Student: The target is a bacterial ferrous iron transporter FeoA-like domain-containing protein: MNLLEAEEGKEYIVKEILTDDEELNAFLFSLGCYSGEPITVISHLKGGCVVSIKDGRYNMDTDLAKAISI

The starting antibody Fv is: VH: QVELVQSGAEVKKPGESLKISCKGSGYSPTSAYIGWVRQAPGKGLEWMGEIDIKHGDTEYSPSFQGQVTISADKSISTAYLQWSSLKASDTAMYYCARVFIALLTLDYWGQGTLVTVSS VL: DIALTQPASVSGSPGQSITISCTGTSSALGNWNTLSWYQQHPGKAPKLMIYEVTKRASGVSNRFSGSKSGNTASLTISGLQAEDEADYYCSSADLFTEDIVFGGGTKLTVL

Co-folded model of the target and the binder:
């Protein structure tokens, strides 16, 4: 399942990130958002979701949220 | 290298229409969000809104909703800012910037387009 | 209702350190990690200096640092140089509404 399918407020463990966008991959890695790390969807939005990764909040648009397997 | 190149300066009269452009290069269109920022002469920066170039989806600042139209042409990686009827108070420098959507930060900026509206 | 307040001006001498403050309303700051700083020289486009409160953008000197305490973010410039004379803007975003707000800007004068 991916982040768009996640229950709000529930902590999941990232399984893999399935995007070819090198800039986004590098950004997610810099946050510690990679396989085995916890992630929580705070709120689903019309165009994606707001997530929590370690104490930060980030906007994940629909394309990126679909690419994050949990 | 990410580069944003804006159309040239404009001198207009009240009531005229205008469409200015921002052409991006050096990044994937699938990651490209372009925002617009207004700066009136001698004043600060004001957020106007953004567009997802790939999907054409826009988000406007509440202050600018209904005041301007933001659009894009994905095939040429270009965003547009458009007025149907200019006012003297629209006189300002207009910047485009790439929006890094995860943080809503403006990490690359165009050179600006000066719009002067006077009778 | 998001609002960011900055002092209108600050000044310092070459080689000194200065700090520019950016104070937000508590309602604006639920996404405080979106706090960024921009530098704008006269007649030029703004340039991103600091993002995510403390992180320097690519190519930005380590003389620039960001911090926060409570509702106030700070940009500190150490080893002040004449080229640092510019306007500085903080910004913050509401990730849930995708609205971005700038502070009013601070003119830094290097004496």
């Amino acid at each position: 399942m991916n982040l768009l399918e996640a229950e709000e407020g529930k902590e999941y463990i990232v399984k893999e990130i399935l995007t070819d966008d090198e800039e986004l991959n590098a950004f997610l890695f810099s946050l510690g958002c990679y396989s085995g790390e916890p992630i929580t969807v705070i709120s689903h939005l019309k165009g994606g979701c707001v997530v929590s990764i370690k104490d930060g909040r980030y906007n994940m648009d629909t394309d990126l949220a679909k690419a994050i397997s949990i | 290298q990410v580069e944003l190149v804006q159309s040239g300066a404009e001198v207009k009269k009240p009531g005229e229409s205008l469409k200015i452009s921002c052409k991006g290069s050096g990044y994937s269109p699938t990651s490209a969000y372009i925002g617009w920022v207004r700066q009136a002469p001698g004043k600060g920066l004001e957020w106007m809104g953004e567009i997802d170039i790939k999907h054409g989806d826009t988000e406007y600042s509440p202050s600018f909703q209904g005041q301007v139209t933001i659009s894009a042409d994905k095939s040429i990686s270009t965003a547009y800012l458009q007025w149907s009827s200019l006012k003297a108070s629209d006189t300002a420098m207009y910047y485009c910037a790439r929006v890094f959507i995860a943080l809503l930060t403006l990490d690359y900026w165009g050179q600006g387009t000066l719009v002067t509206v006077s009778s | 209702d998001i609002a960011l307040t900055q002092p209108a001006s600050v000044s310092g001498s070459p080689g000194q350190s200065i700090t520019i403050s950016c104070t937000g309303t508590s309602s604006a700051l639920g996404n405080w990690n979106t706090l960024s700083w921009y530098q704008q020289h006269p007649g030029k486009a703004p340039k991103l200096m600091i993002y995510e409160v403390t992180k320097r953008a690519s190519g930005v000197s380590n003389r620039f640092s960001g911090s926060k305490s409570g509702n106030t973010a700070s940009l500190t410039i150490s080893g002040l140089q004449a080229e640092d004379e510019a306007d500085y803007y903080c910004s913050s975003a509401d990730l849930f509404t995708e609205d971005i707000v700038f502070g009013g800007g601070t003119k830094l004068t290097v004496l």

Where do they meet?

Tutor: The target offers helical Leu24, Phe27, Leu28 and Leu31, a strand from Gly56 to Asp61, and acidic Asp21, Glu23 and Asp63. All structures and binding outcomes here are computer predictions based on a modelled interface, not measurements. Numbering is sequential along each chain, and residues without a chain label are the target's.

Student: What do light-chain N33S and T34S do?

Tutor: This variant ranks far worse than the start, our baseline. Light-chain Ser33 keeps the hydrogen bond to Arg57's backbone but trades packing against Gly56 and Arg57 for Tyr58. Light-chain position 34 makes no lasting contact either way.

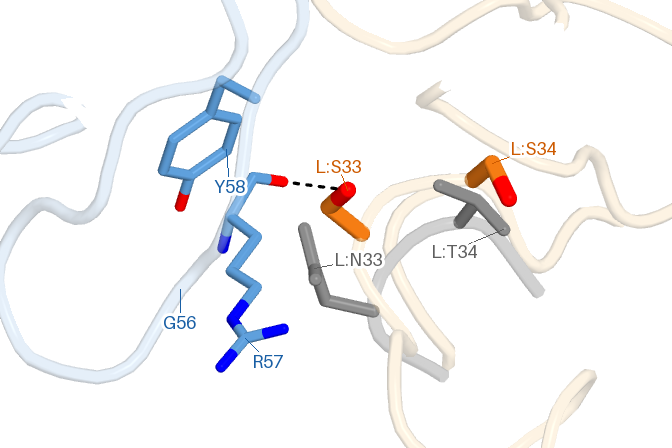
Light-chain N33S and T34S near target Gly56, Arg57 and Tyr58, with old side chains gray, new ones orange and target residues blue. Each close-up shows one of several predicted models, with close polar atoms joined by dashes; the text counts only contacts that most of the models share.

Student: And light-chain F96S with E98R?

Tutor: They are predicted to strengthen binding, and become the baseline. Light-chain Ser96 gives up packing against Ile42, Ser43 and Val50, while light-chain Arg98 keeps the Asn59 hydrogen bond and adds one to Gly47's backbone. Arginine's reach and charge may suit this spot.

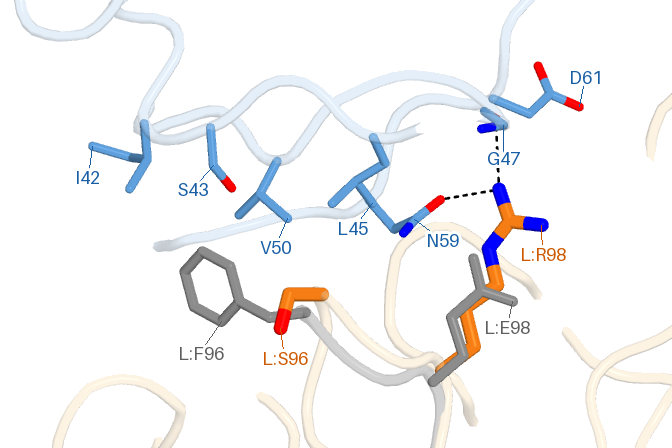
Light-chain F96S and E98R near target Ser43, Gly47, Val50 and Asn59.

Student: What about heavy-chain I101Q with light-chain L95M and R98E?

Tutor: The predicted effect is strongly negative. Heavy-chain Gln101 gains a backbone hydrogen bond to Asn59, but light-chain Met95 loses leucine's, and light-chain Glu98 drops the Gly47 bond. Either loss could matter.

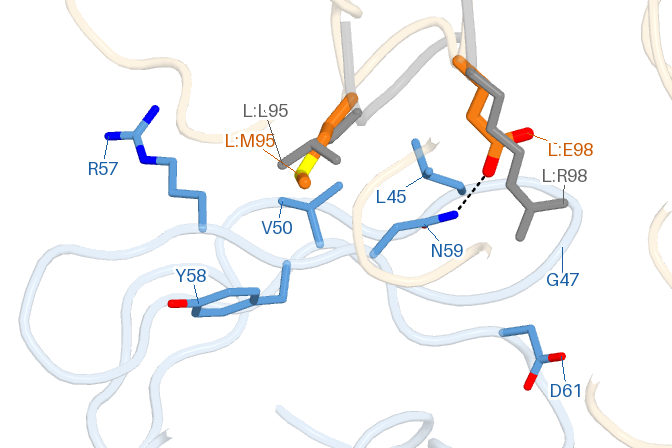
Light-chain L95M and R98E near target Gly47, Val50 and Asn59.

Student: Heavy-chain S31N with light-chain E52M and K55F?

Tutor: That ranks worse. Heavy-chain Asn31 settles against Leu24, but light-chain Met52 cannot keep glutamate's hydrogen bond to Tyr58, and light-chain Phe55 finds no stable partner. Light-chain Asn33 also loses its packing.

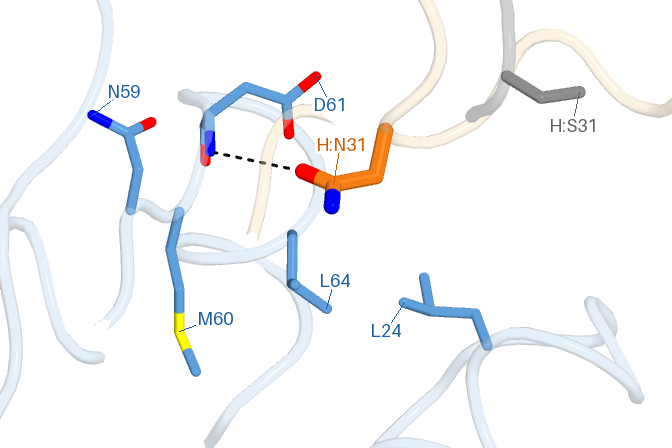
Heavy-chain S31N near target Leu24 and Leu64, with the old binder overlaid on the new pose.

Student: How do heavy-chain S31F and L103F fare with light-chain E52G?

Tutor: They are expected to reduce affinity sharply. Heavy-chain Phe31 lies against Glu23, Leu24 and Phe27, and heavy-chain Phe103 adds Leu31. However, light-chain Gly52 loses the Tyr58 hydrogen bond, and the Gly47 bond goes too. Extra hydrophobic contact apparently does not compensate.

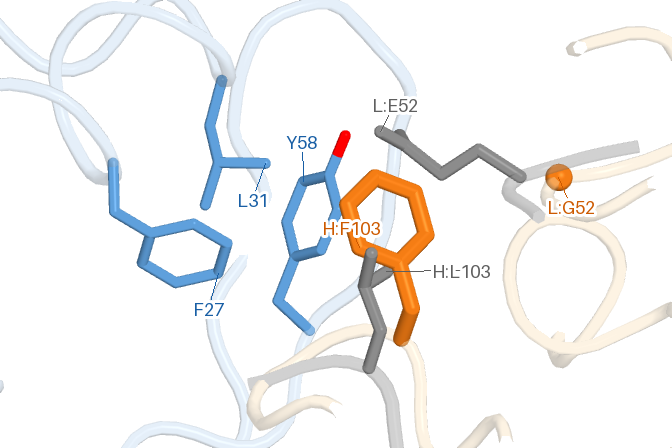
Heavy-chain L103F and light-chain E52G near target Phe27, Leu31 and Tyr58.

Student: And heavy-chain A102L with light-chain S96Y and R98W?

Tutor: Predicted binding is essentially unchanged, so the baseline stays. Heavy-chain Leu102 reaches beyond Phe27 to Leu24, Leu28 and Tyr58. Light-chain Tyr96 hydrogen-bonds to Arg57, but light-chain Trp98 lacks the Gly47 bond and light-chain Leu95 loses its Asn59 bond. Gains and losses may cancel.

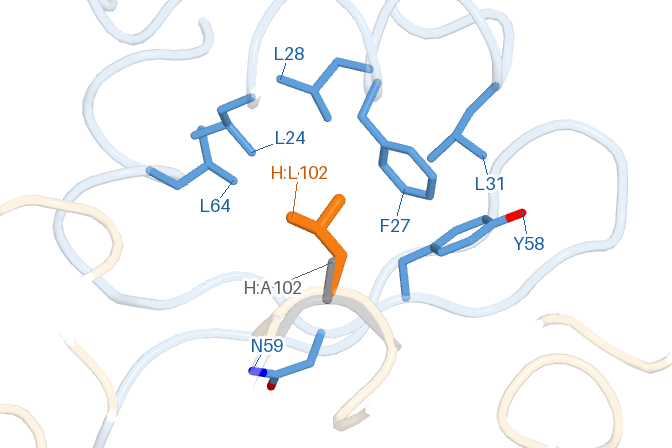
Heavy-chain A102L near target Leu24, Phe27, Leu28 and Tyr58.

Student: What follows from heavy-chain I101P with light-chain L95E?

Tutor: A far worse ranking. Light-chain Glu95 forms a salt bridge with Arg57 but loses leucine's Tyr58 packing. Heavy-chain Pro101 still only grazes Asn59, while heavy-chain Ala102 loses its backbone pairing with that residue, perhaps because proline constrains the loop.

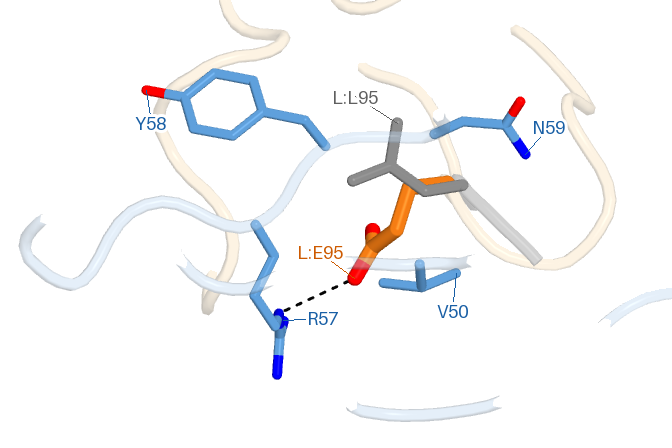
Light-chain L95E near target Val50, Arg57 and Tyr58.

Student: Heavy-chain Y33R and A102K with light-chain G30D?

Tutor: These are predicted to weaken binding greatly. No reliable pose emerges, so the new contacts are unknown. Heavy-chain Tyr33 hydrogen-bonds to Asp61 in the baseline, and heavy-chain Ala102 rests on Phe27, a hydrophobic setting that may tolerate lysine poorly.

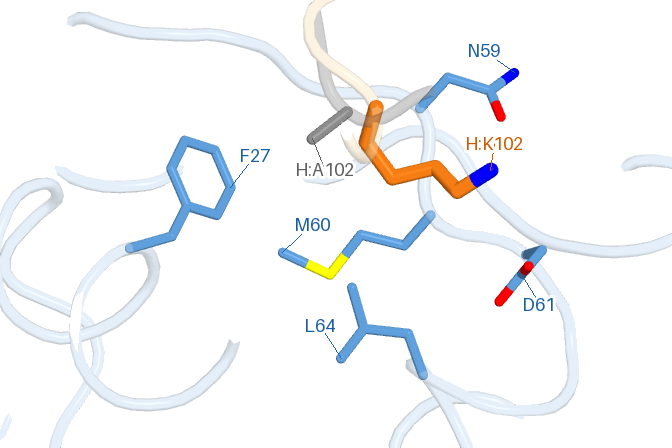
Heavy-chain A102K with target Phe27, Asn59 and Met60.

Student: What about light-chain N33K and L95E?

Tutor: The variant ranks far worse, and its pose is too uncertain to interpret. Both original residues pack along the target strand and hydrogen-bond to it, a fit that charged replacements may disturb.

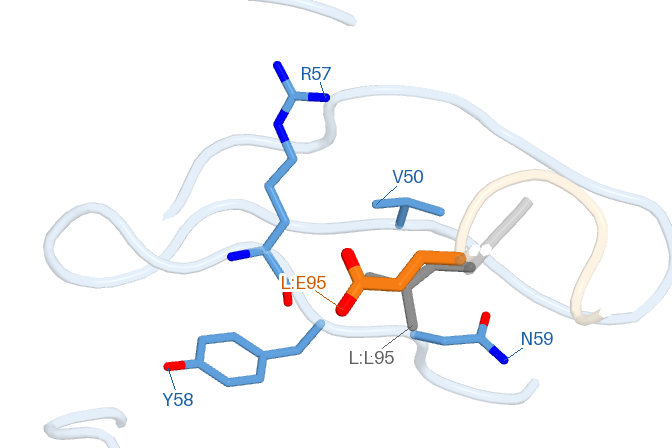
Light-chain L95E with target Val50, Arg57, Tyr58 and Asn59.

Student: And heavy-chain F100I with light-chain K55E and L95Y?

Tutor: The predicted effect is large and negative. Light-chain Tyr95 exchanges the backbone bond to Asn59 for a bond to Arg57's backbone. Heavy-chain Ile100 loses Leu24, light-chain Glu55 loses a faint Leu31 contact, and the salt bridge from heavy-chain Arg98 to Glu23 disappears.

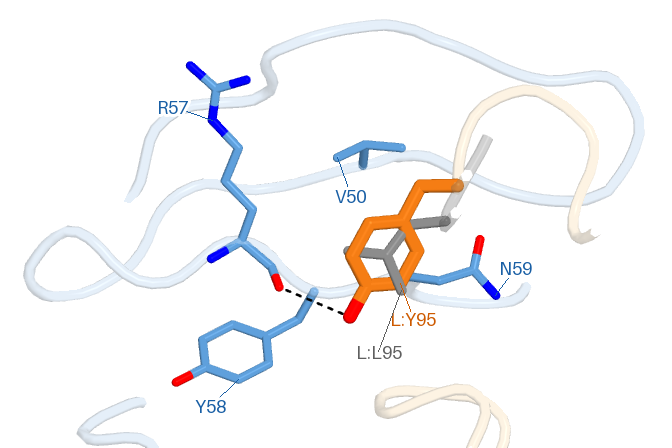
Light-chain L95Y near target Arg57, Tyr58 and Asn59.

Student: How does heavy-chain R98Q do with light-chain L95F and S96A?

Tutor: It is expected to reduce affinity. Neutral heavy-chain Gln98 cannot keep the Glu23 salt bridge, and light-chain Ala96 loses serine's marginal contacts. Light-chain Phe95 still packs on the strand but, like methionine and tyrosine there, lacks the backbone bond to Asn59.

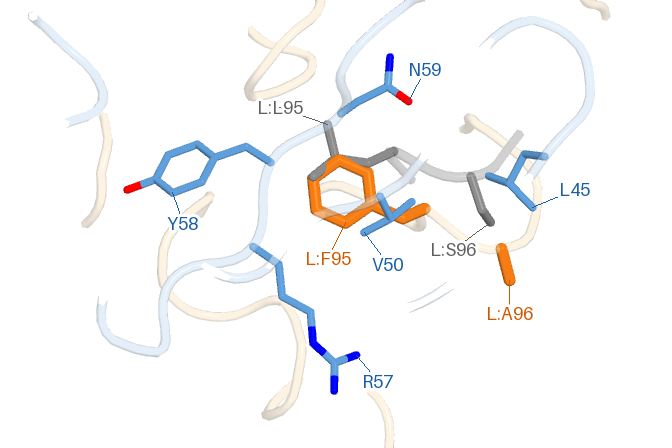
Light-chain L95F and S96A near target Leu45, Val50 and Asn59.

Student: Heavy-chain S31R with A102L?

Tutor: This pair ranks better and becomes the baseline. Where serine only brushes Glu23, heavy-chain Arg31 forms salt bridges with Asp21 and Glu23. Heavy-chain Leu102 keeps Phe27 and the Asn59 backbone pairing while adding Leu64. Charge complementarity and fuller hydrophobic packing may both contribute.

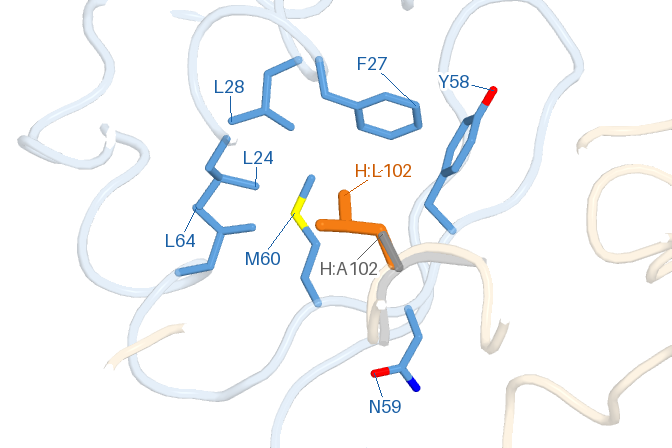
Heavy-chain A102L near target Phe27, Asn59 and Leu64.

Student: What do heavy-chain R31S and light-chain S96I do?

Tutor: They are predicted to weaken binding. Heavy-chain Ser31 hydrogen-bonds to Asp21 in place of the salt bridges, while light-chain Ile96 leans on Leu45. This suggests the arginine matters, though neither mutation is isolated.

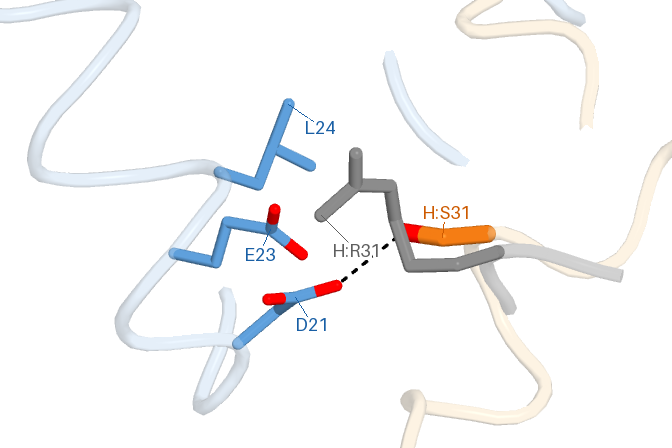
Heavy-chain R31S near target Asp21, Glu23 and Leu24.

Student: And heavy-chain P29S, F100E and L103I?

Tutor: The predicted effect is positive, and all join the baseline. Their own contacts do not explain it: heavy-chain position 29 stays unengaged, 100 keeps Phe27, and 103 keeps Phe27 and Tyr58. The loops may settle differently, since heavy-chain Ser28 gains an Asp21 hydrogen bond, heavy-chain Arg31 reaches Leu24, and heavy-chain Leu102 swaps Leu64 for Leu28.

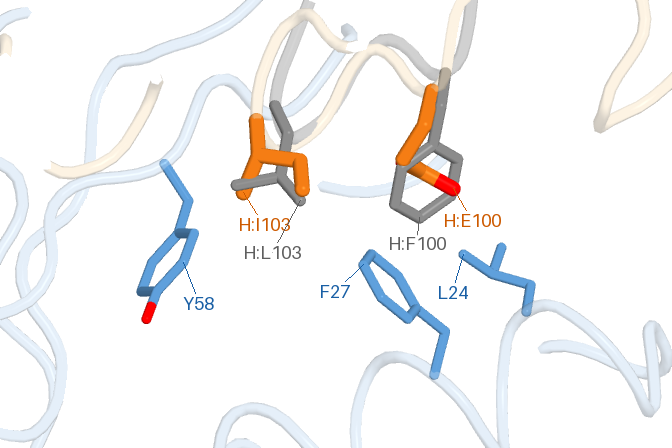
Heavy-chain L103I and F100E near target Leu24, Phe27 and Tyr58.

Student: What about heavy-chain R31S and E100F with light-chain R98W?

Tutor: That ranks far worse. Heavy-chain Ser31 loses arginine's packing and Glu23 salt bridge, while heavy-chain Phe100 keeps Phe27. Light-chain Trp98 adds a hydrogen bond to Asn59, but light-chain Leu95 loses its own.

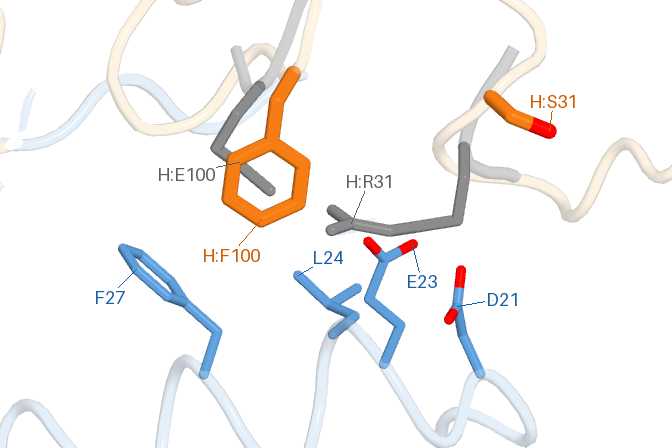
Heavy-chain R31S and E100F near target Asp21, Glu23 and Phe27.

Student: Heavy-chain Y33W with E100Y?

Tutor: These are expected to reduce affinity. Heavy-chain Trp33 keeps the Asp61 hydrogen bond and adds packing, and heavy-chain Tyr100 stays on Phe27. The cost may lie elsewhere: heavy-chain Arg98 loses its Glu23 salt bridge, and heavy-chain Leu102 loses Leu31.

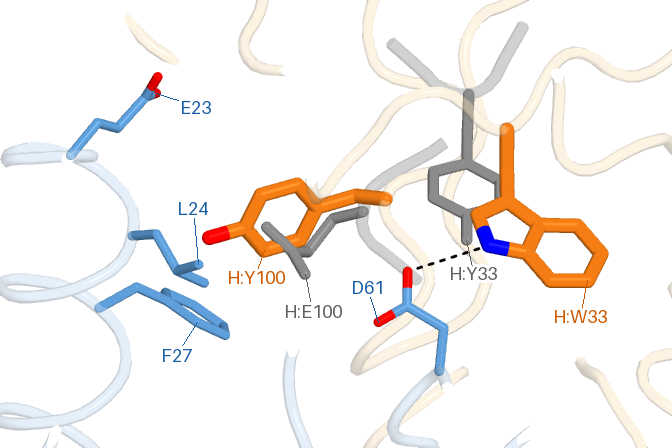
Heavy-chain Y33W and E100Y near target Glu23, Phe27 and Asp61.

Student: Which design is best overall?

Tutor: The one carrying light-chain F96S and E98R with heavy-chain P29S, S31R, F100E, A102L and L103I. It ranks far better than the start, with a confidently predicted interface: VH: QVELVQSGAEVKKPGESLKISCKGSGYSSTRAYIGWVRQAPGKGLEWMGEIDIKHGDTEYSPSFQGQVTISADKSISTAYLQWSSLKASDTAMYYCARVEILILTLDYWGQGTLVTVSS VL: DIALTQPASVSGSPGQSITISCTGTSSALGNWNTLSWYQQHPGKAPKLMIYEVTKRASGVSNRFSGSKSGNTASLTISGLQAEDEADYYCSSADLSTRDIVFGGGTKLTVL

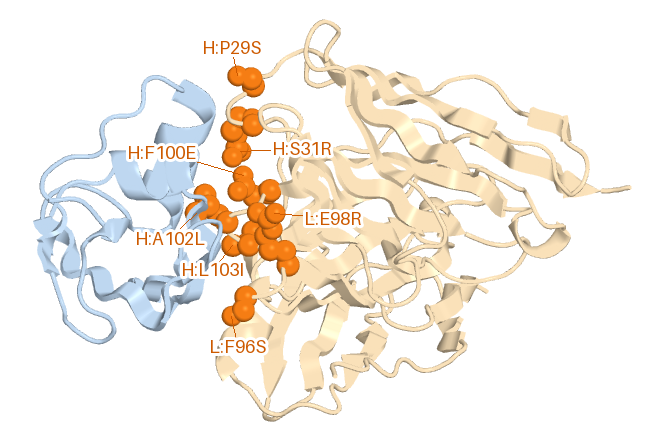
The final complex, with the target pale blue, the binder pale orange and mutated side chains as orange spheres.

Student: So what does this target want from a binder?

Tutor: The predictions favor positive charge facing its acids: heavy-chain Arg31 and Arg98 at Glu23, and heavy-chain Lys54 at Asp63. Around Phe27 they favor aliphatic heavy-chain Leu102 and Ile103.

Along the strand, they favor backbone bonds to Asn59 from heavy-chain Leu102 and light-chain Leu95, with light-chain Ser96 and Arg98 alongside. Polar partners complete the fit: light-chain Asn33 for Arg57's backbone, light-chain Glu52 for Tyr58, and heavy-chain Tyr33 for Asp61.

They disfavor variants that replace light-chain Asn33, Glu52 or Leu95, remove those heavy-chain arginines, or introduce heavy-chain Pro101 or Lys102. Added aromatic bulk brings no predicted gain. Because the mutations come in groups, each position's role remains an inference.